The target was a CdiI immunity protein domain-containing protein from Bacillales.

Target sequence: MYNSYDYLEELEDFLGGTFHQDIGSPEQALNEFINEVSKECLLSTIKDCEKFLNSNLTKQEKESFIQNNAEVYFPAIELTPLQWLNKLVQQMKEAVKTK

Starting nanobody, numbered sequentially: QVQLQESGGGLVQAGGSLRLSCAASGTTISSDSMGWYRQAPGKQREWVAGITSGGITDYADFVKGRFTISRDNAKNTVFLQMNSLKPEDTAVYYCNRIKGYTRSGLDPWGKGTQVTVSS

Co-folded model of the target and the binder:
Amino acid sequence: MYNSYDYLEELEDFLGGTFHQDIGSPEQALNEFINEVSKECLLSTIKDCEKFLNSNLTKQEKESFIQNNAEVYFPAIELTPLQWLNKLVQQMKEAVKTK
Amino acid sequence: QVQLQESGGGLVQAGGSLRLSCAASGTTISSDSMGWYRQAPGKQREWVAGITSGGITDYADFVKGRFTISRDNAKNTVFLQMNSLKPEDTAVYYCNRIKGYTRSGLDPWGKGTQVTVSS
């Protein structure tokens, strides 16, 4: 049966699978994901990210979730985990327009 | 080329404190991001804390404000102040340069320094 948190498992898979320890940069990794997946997958990923960002989790809980699942060193990109995820969503939304 | 030597470990009772040092030689690390990592028996090595060349710090959730990373560029050294130690902090601790945009280590790992926290 549907669990209101099933999107968190999908989001864990997206974050961990895309932003792993062997990537060159987060920007490069996102571009590779966008090019590899279908438009339907990209739209689903955007929806899961937005559901997470708009959820009733606290800021601290959201930041911890992102940091624990993505192998990004956030000080190096000069963004907080939340700022970064919001940026990813904007980039994916732009990409979906031309897919 | 870079040689990193960890020291300052030891046996301490739960609730105690230790200060680890990471002395670099062979090159100057002042322009590098530096990190502390740990590996408990039977587990994978995990990132603990990082500090940028400009002094911006970041920490893994499991240290929860108990650990403080710092650097002294004049001494080419990085430190890890560990307070309120718990038995689950028992591990070999390593330092390394942080590889680019990930928390991965850049250099070959040294011998590390053993931290043992008794209950």
């Amino acid at each position: 049966m549907y669990n209101s948190y099933d999107y968190l498992e999908e989001l864990e898979d997206f974050l961990g699978g895309t932003f792993h320890q062997d990537i060159g940069s987060p920007e490069q990794a996102l571009n590779e994901f966008i090019n590899e997946v279908s438009k339907e997958c990209l739209l689903s990923t955007i929806k899961d990210c937005e559901k997470f960002l708009n959820s009733n989790l606290t800021k601290q809980e959201k930041e911890s979730f992102i940091q624990n699942n993505a192998e990004v060193y956030f000080p190096a990109i000069e963004l907080t985990p939340l700022q970064w995820l919001n940026k990813l969503v904007q980039q994916m939304k732009e990409a979906v327009k031309t897919k | 080329q870079v040689q990193l030597q960890e020291s300052g470990g030891g046996l301490v009772q739960a609730g105690g404190s230790l200060r680890l040092s990471c002395a670099a030689s062979g090159t100057t690390i002042s322009s590098d991001s530096m990190g502390w990592y740990r590996q408990a028996p039977g587990k994978q090595r995990e990132w603990v804390a990082g500090i940028t060349s400009g002094g911006i710090t970041d920490y893994a959730d499991f240290v929860k404000g108990r650990f403080t990373i710092s650097r002294d560029n004049a001494k080419n050294t990085v430190f890890l102040q560990m307070n309120s130690l718990k038995p689950e902090d028992t591990a070999v601790y390593y330092c390394n340069r942080i590889k680019g945009y990930t928390r991965s280590g850049l250099d070959p790992w040294g011998k590390g320094t053993q931290v043992t926290v008794s209950s």

All structures and changes in binding were computed, not measured.

## Candidate 1: T52I+D58A

With T52I+D58A, predicted binding worsened relative to the starting design. In the binder's CDR2, T52 had rested against target Y73 and D58 against target P75. Both substitutions removed polar groups, and isoleucine added bulk beside the tyrosine ring. The candidate could not be placed reliably on the target, so its contacts were unknown.

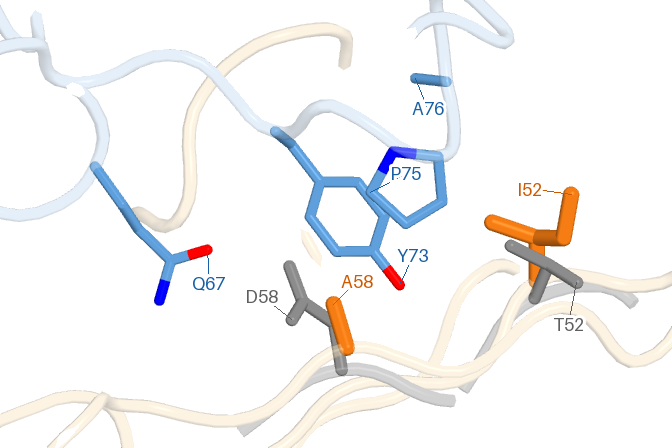
T52I+D58A near target Q67, Y73, P75 and A76, with old side chains gray, new ones orange and target residues blue. Dashes in these pictures mark polar contacts in a single prediction; some don't hold up in repeat predictions, and the text doesn't count them.

## Candidate 2: Y59H+R103Y

In the Y59H+R103Y variant, the modelled interaction was weakened. Binder R103, in CDR3, had formed a salt bridge with target E71 and hydrogen bonds to the backbone of target Q67 and A70, which a rigid, neutral tyrosine probably could not reproduce. Binder Y59, in CDR2, had bonded to target Q67 through its own backbone. No dependable complex emerged.

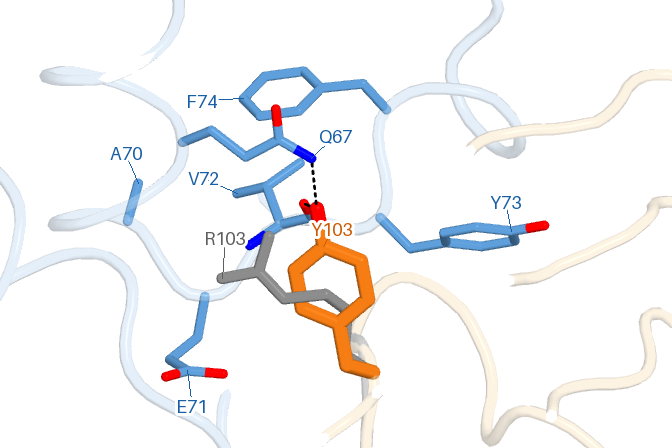
R103Y beside target Q67, A70, E71, V72 and Y73.

## Candidate 3: G100D+Y101F

Once G100D+Y101F was in CDR3, predicted affinity was lower. Binder G100 had grazed target Y73 and A76, while binder Y101 had lain against target S25, P26, A76 and I77. The new arrangement was uncertain. Aspartate may have crowded the loop or restricted its shape, though the loss of the tyrosine hydroxyl could also have mattered.

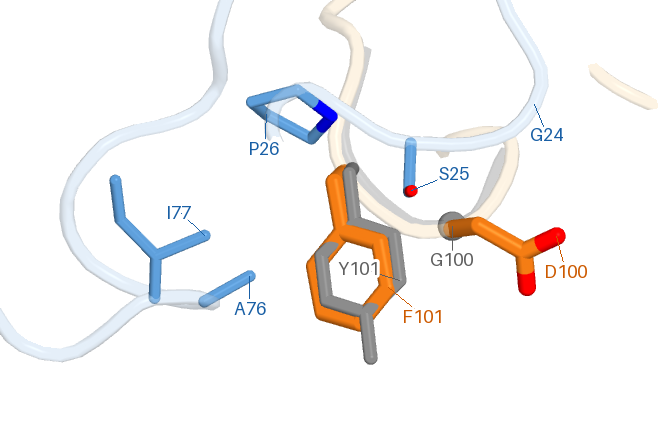
G100D+Y101F near target S25, P26, A76 and I77.

## Candidate 4: S33T+R103I+S104T

The S33T+R103I+S104T variant's computed grip was looser than before, with no well-defined binding position. Isoleucine lacked the charge and side-chain hydrogen-bond donors of binder R103. The threonines each added a methyl group, one where CDR1's S33 had skimmed target Y73 and one where CDR3's S104 had bonded to the backbone of target Q21.

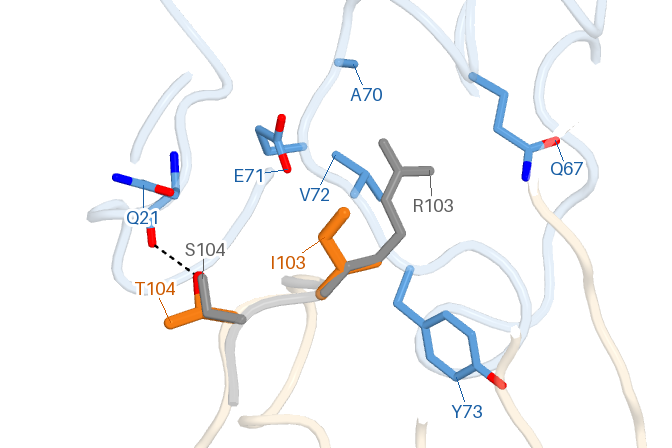
R103I+S104T with target Q21, Q67, E71 and Y73.

## Candidate 5: Y59N+R103W

The binder was changed by Y59N+R103W, and predicted binding suffered. Tryptophan's broad ring was probably a poor replacement for the slender arginine that had reached target Q67, A70 and E71. The model was too uncertain to show whether binder position 59 kept its backbone bond to target Q67.

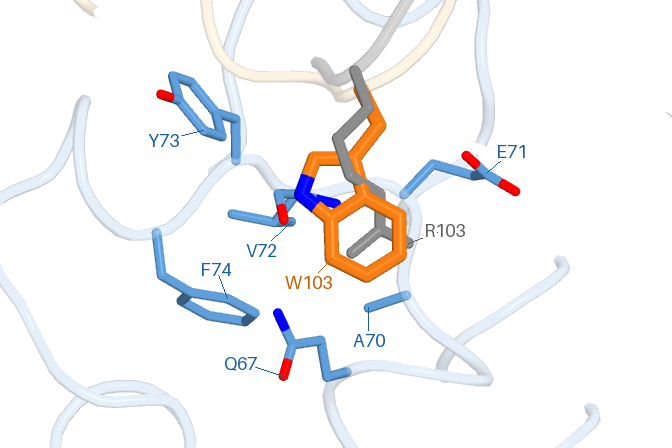
R103W beside target Q67, A70, E71 and Y73.

## Candidate 6: I56F+Y101G+R103Y

I56F+Y101G+R103Y was expected to bind more loosely than the best design so far, still the starting nanobody. It enlarged the CDR2 residue touching target P75, removed the ring lying against target P26 and I77, and took away the charge paired with target E71. Without a trustworthy structure, any of these remained a possible cause.

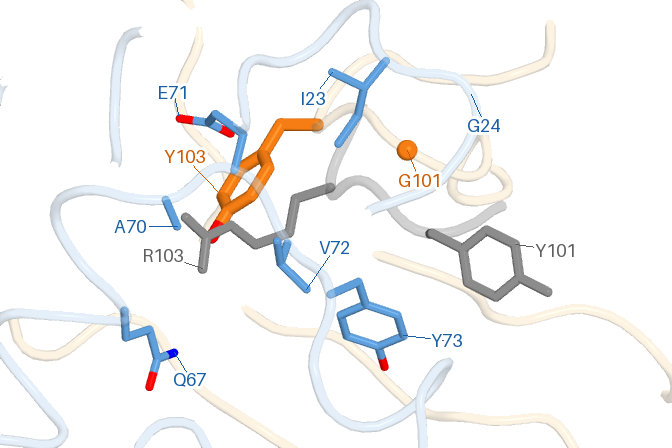
Y101G+R103Y laid onto the earlier design's pose, near target I23, Q67, E71 and Y73.

## Candidate 7: D58S+T102I

With D58S+T102I, predicted binding improved. Binder T102 had packed only against target I23, whereas I102 also reached target Q21 and P26, suggesting that this patch suited a larger nonpolar side chain. Binder S58 kept the contact with target P75 while shedding a charge, and binder Y101 lost its packing against target S25. Either substitution could have driven the gain, and both were carried forward.

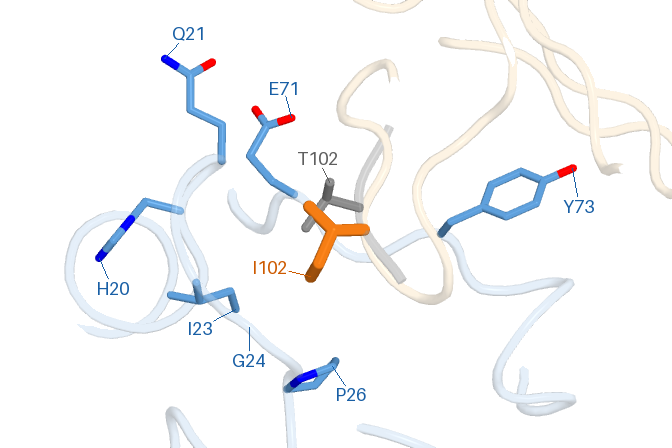
T102I among target Q21, I23 and P26.

## Candidate 8: T52D+G100W

In the T52D+G100W variant, the modelled interaction was greatly weakened, and no credible complex was found. Both binder positions had bordered target Y73. Aspartate may have been costly to bury against that ring, and tryptophan may not have fitted where glycine had sat.

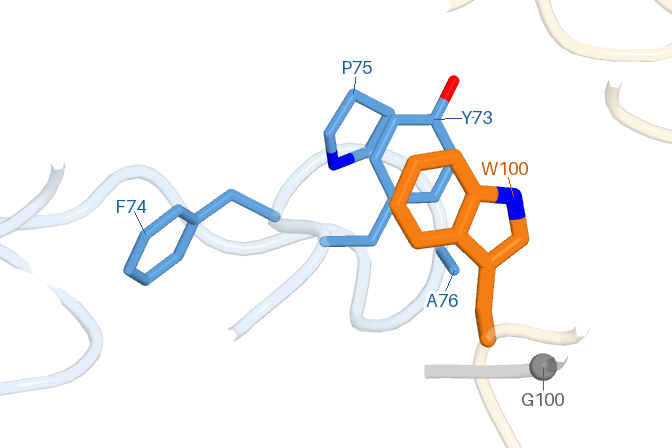
G100W laid onto the earlier design's pose, beside target Y73, F74, P75 and A76.

## Candidate 9: I98L+R103V+S104T

Once I98L+R103V+S104T was in CDR3, predicted affinity was far lower. In the best design so far, binder I98 had touched target Y73, binder R103 had stretched along target E71, V72 and Y73, and binder S104 had bonded to target Q21. Short, uncharged valine probably could not cover the arginine's path, and leucine shifted a branch point beside the tyrosine. The new contacts could not be established.

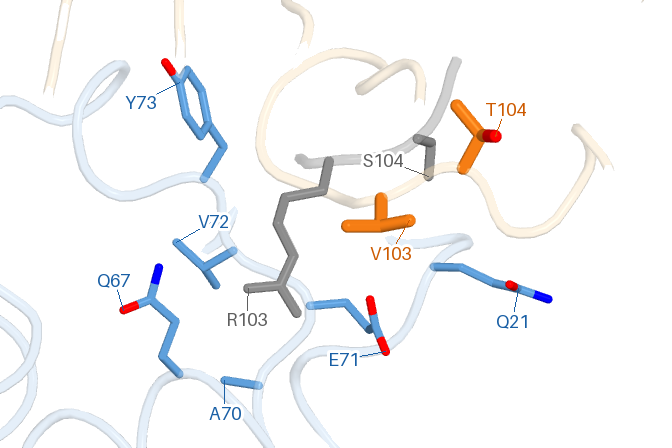
R103V+S104T near target Q21, E71, V72 and Y73.

## Candidate 10: I56V+I102M+R103L

The I56V+I102M+R103L variant's computed grip was looser than before. Binder M102 gave up target Q21 but spread over target F19, I23, S25, P26, E71 and V72, while binder V56 stayed peripheral. Binder L103 kept the arginine's packing and its main-chain bond with target E71, but lost the salt bridge and the bonds to target Q67 and A70. Broader packing apparently did not make up for those polar contacts.

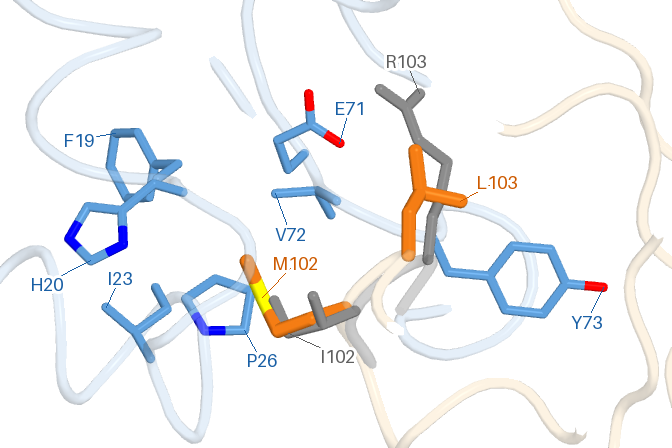
I102M+R103L with target F19, I23, P26, E71 and V72.

## Candidate 11: S58W+I102N+R103I

The binder was changed by S58W+I102N+R103I, and a large predicted loss of binding followed. This put a bulky ring where serine had met target P75, a polar amide by nonpolar target I23 and P26, and a neutral side chain opposite target E71. Each was a plausible liability, but the binding geometry was unresolved.

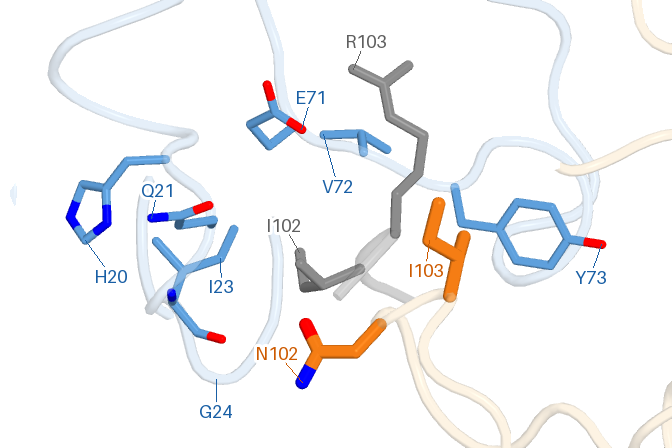
I102N+R103I near target Q21, I23, E71 and Y73.

## Candidate 12: S33I+Y59F

S33I+Y59F was expected to bind less tightly than the best design so far. Binder I33 packed against target Y73, which serine had only brushed, and binder F59 kept the backbone bond to target Q67. However, target Y73 lost its hydrogen bond with the backbone of binder I51 and its packing with binder T52. The new contact may have displaced more useful ones.

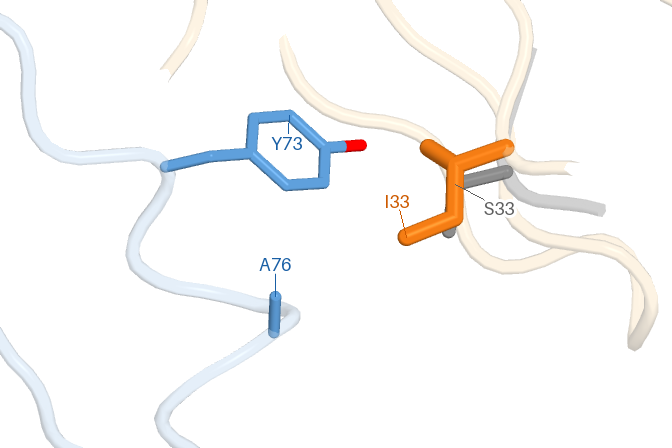
S33I beside target Y73 and A76.

## Candidate 13: S33N+Y101E

With S33N+Y101E, predicted binding improved. Binder N33 also packed against target Y73, but the contacts of binder I51 and T52 survived. Binder E101 stopped packing against target A76, yet still met target P26 and I77 and kept the main-chain bond with target Y73, so an aromatic ring seemed unnecessary there. The binder's framework residue D61 gained packing against target S64. Both substitutions were carried forward, their separate effects unknown.

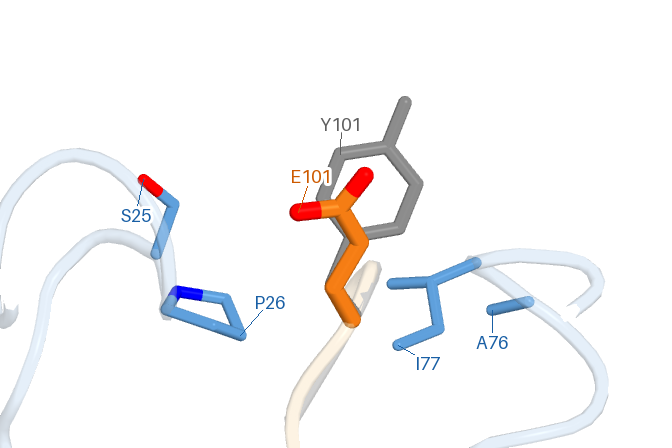
Y101E near target S25, P26, A76 and I77.

## Candidate 14: S58R+I98L+E101N

In the S58R+I98L+E101N variant, the modelled interaction was much weaker. A long, positive side chain replaced serine beside target P75, the residue against target Y73 changed shape, and the one against target P26 and I77 became shorter and neutral. No reliable structure showed which mattered.

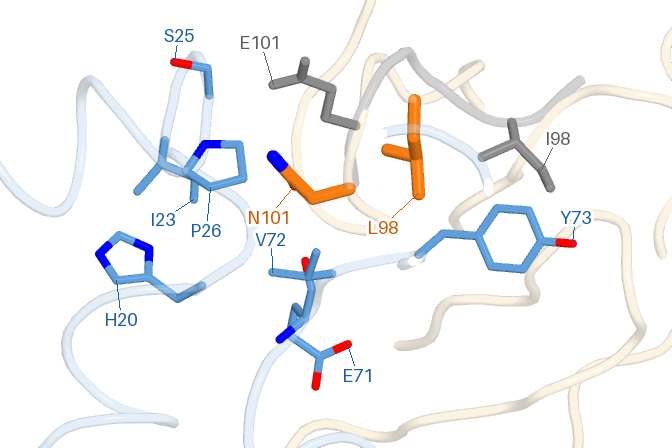
I98L+E101N with target S25, P26, V72 and Y73.

## Candidate 15: I56V+R103K+S104A

Once I56V+R103K+S104A was in the sequence, predicted affinity was higher, and all three were carried forward. Binder K103 still lay along target E71, V72 and Y73 and kept the bonds to the backbone of target Q67 and E71, but lost the salt bridge and the bond to target A70. Binder A104 traded a hydrogen bond to target Q21 for packing, and binder V56 remained marginal. The contacts did not clearly explain the gain, but they suggested that the salt bridge was dispensable.

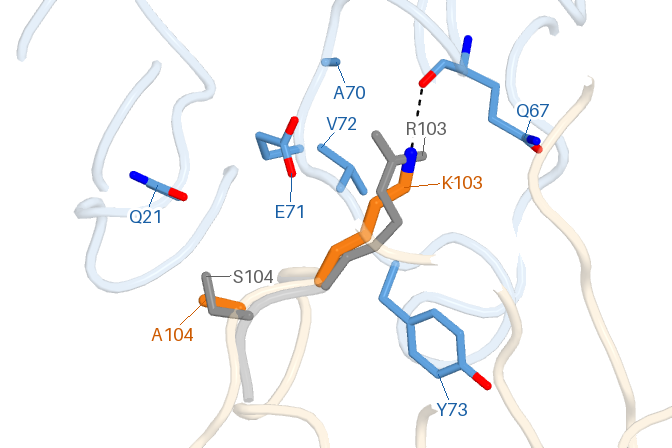
R103K+S104A beside target Q21, Q67, A70, E71 and Y73.

## Candidate 16: I51L+T52I+I98L

The I51L+T52I+I98L variant's computed grip was far looser than before. All three binder positions kept their contacts with target Y73, and only binder N33 lost its packing there. That hardly explained so large a drop, though the reshaped side chains may have fitted the ring less well.

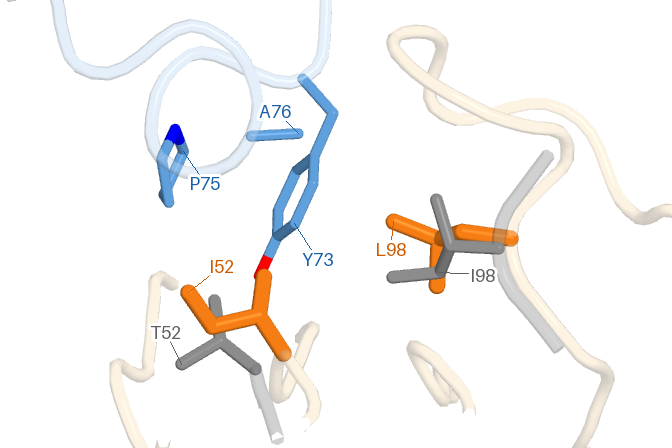
T52I+I98L near target Y73, P75 and A76.

## The final design

Candidate 15 was the overall best and was predicted to bind far better than the starting nanobody. It carried S33N+I56V+D58S+Y101E+T102I+R103K+S104A.

Final sequence: QVQLQESGGGLVQAGGSLRLSCAASGTTISSDNMGWYRQAPGKQREWVAGITSGGVTSYADFVKGRFTISRDNAKNTVFLQMNSLKPEDTAVYYCNRIKGEIKAGLDPWGKGTQVTVSS

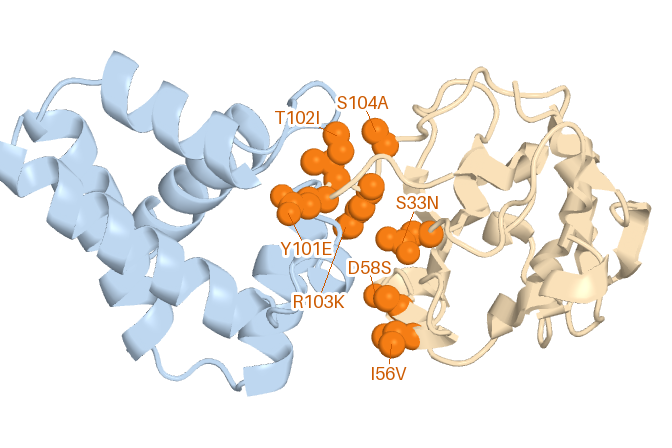
The whole final complex, with the target pale blue, the binder pale orange and side chains that differ from the start as orange spheres.

## What the predictions favored

Substitutions always came in groups, so preferences at single positions were inferred. The modelled interface centred on target Y73, surrounded by binder N33, W47, T52, I98 and K103 and hydrogen-bonded by the backbones of binder I51 and E101. The predictions favored asparagine at binder position 33 and leaving binder T52, I98 and G100 alone. Even the conservative I98L appeared only in candidates that fared far worse.

In CDR3, they favored a long, flexible, positive side chain at 103, able to lie along target E71 to Y73 and reach the backbone of target Q67. Every candidate with an aromatic or purely aliphatic residue there lost ground. Isoleucine at binder position 102 suited target I23, alanine at 104 suited target Q21, and glutamate at 101 was enough to cover target P26 and I77.

Elsewhere, they favored a small, polar serine at binder position 58 beside target P75, and retained binder Y59 and D61 against target Q67 and S64. The changes to avoid were bulk at binder positions 58 and 100, a neutral side chain at 103, and any disturbance of the existing fit around target Y73.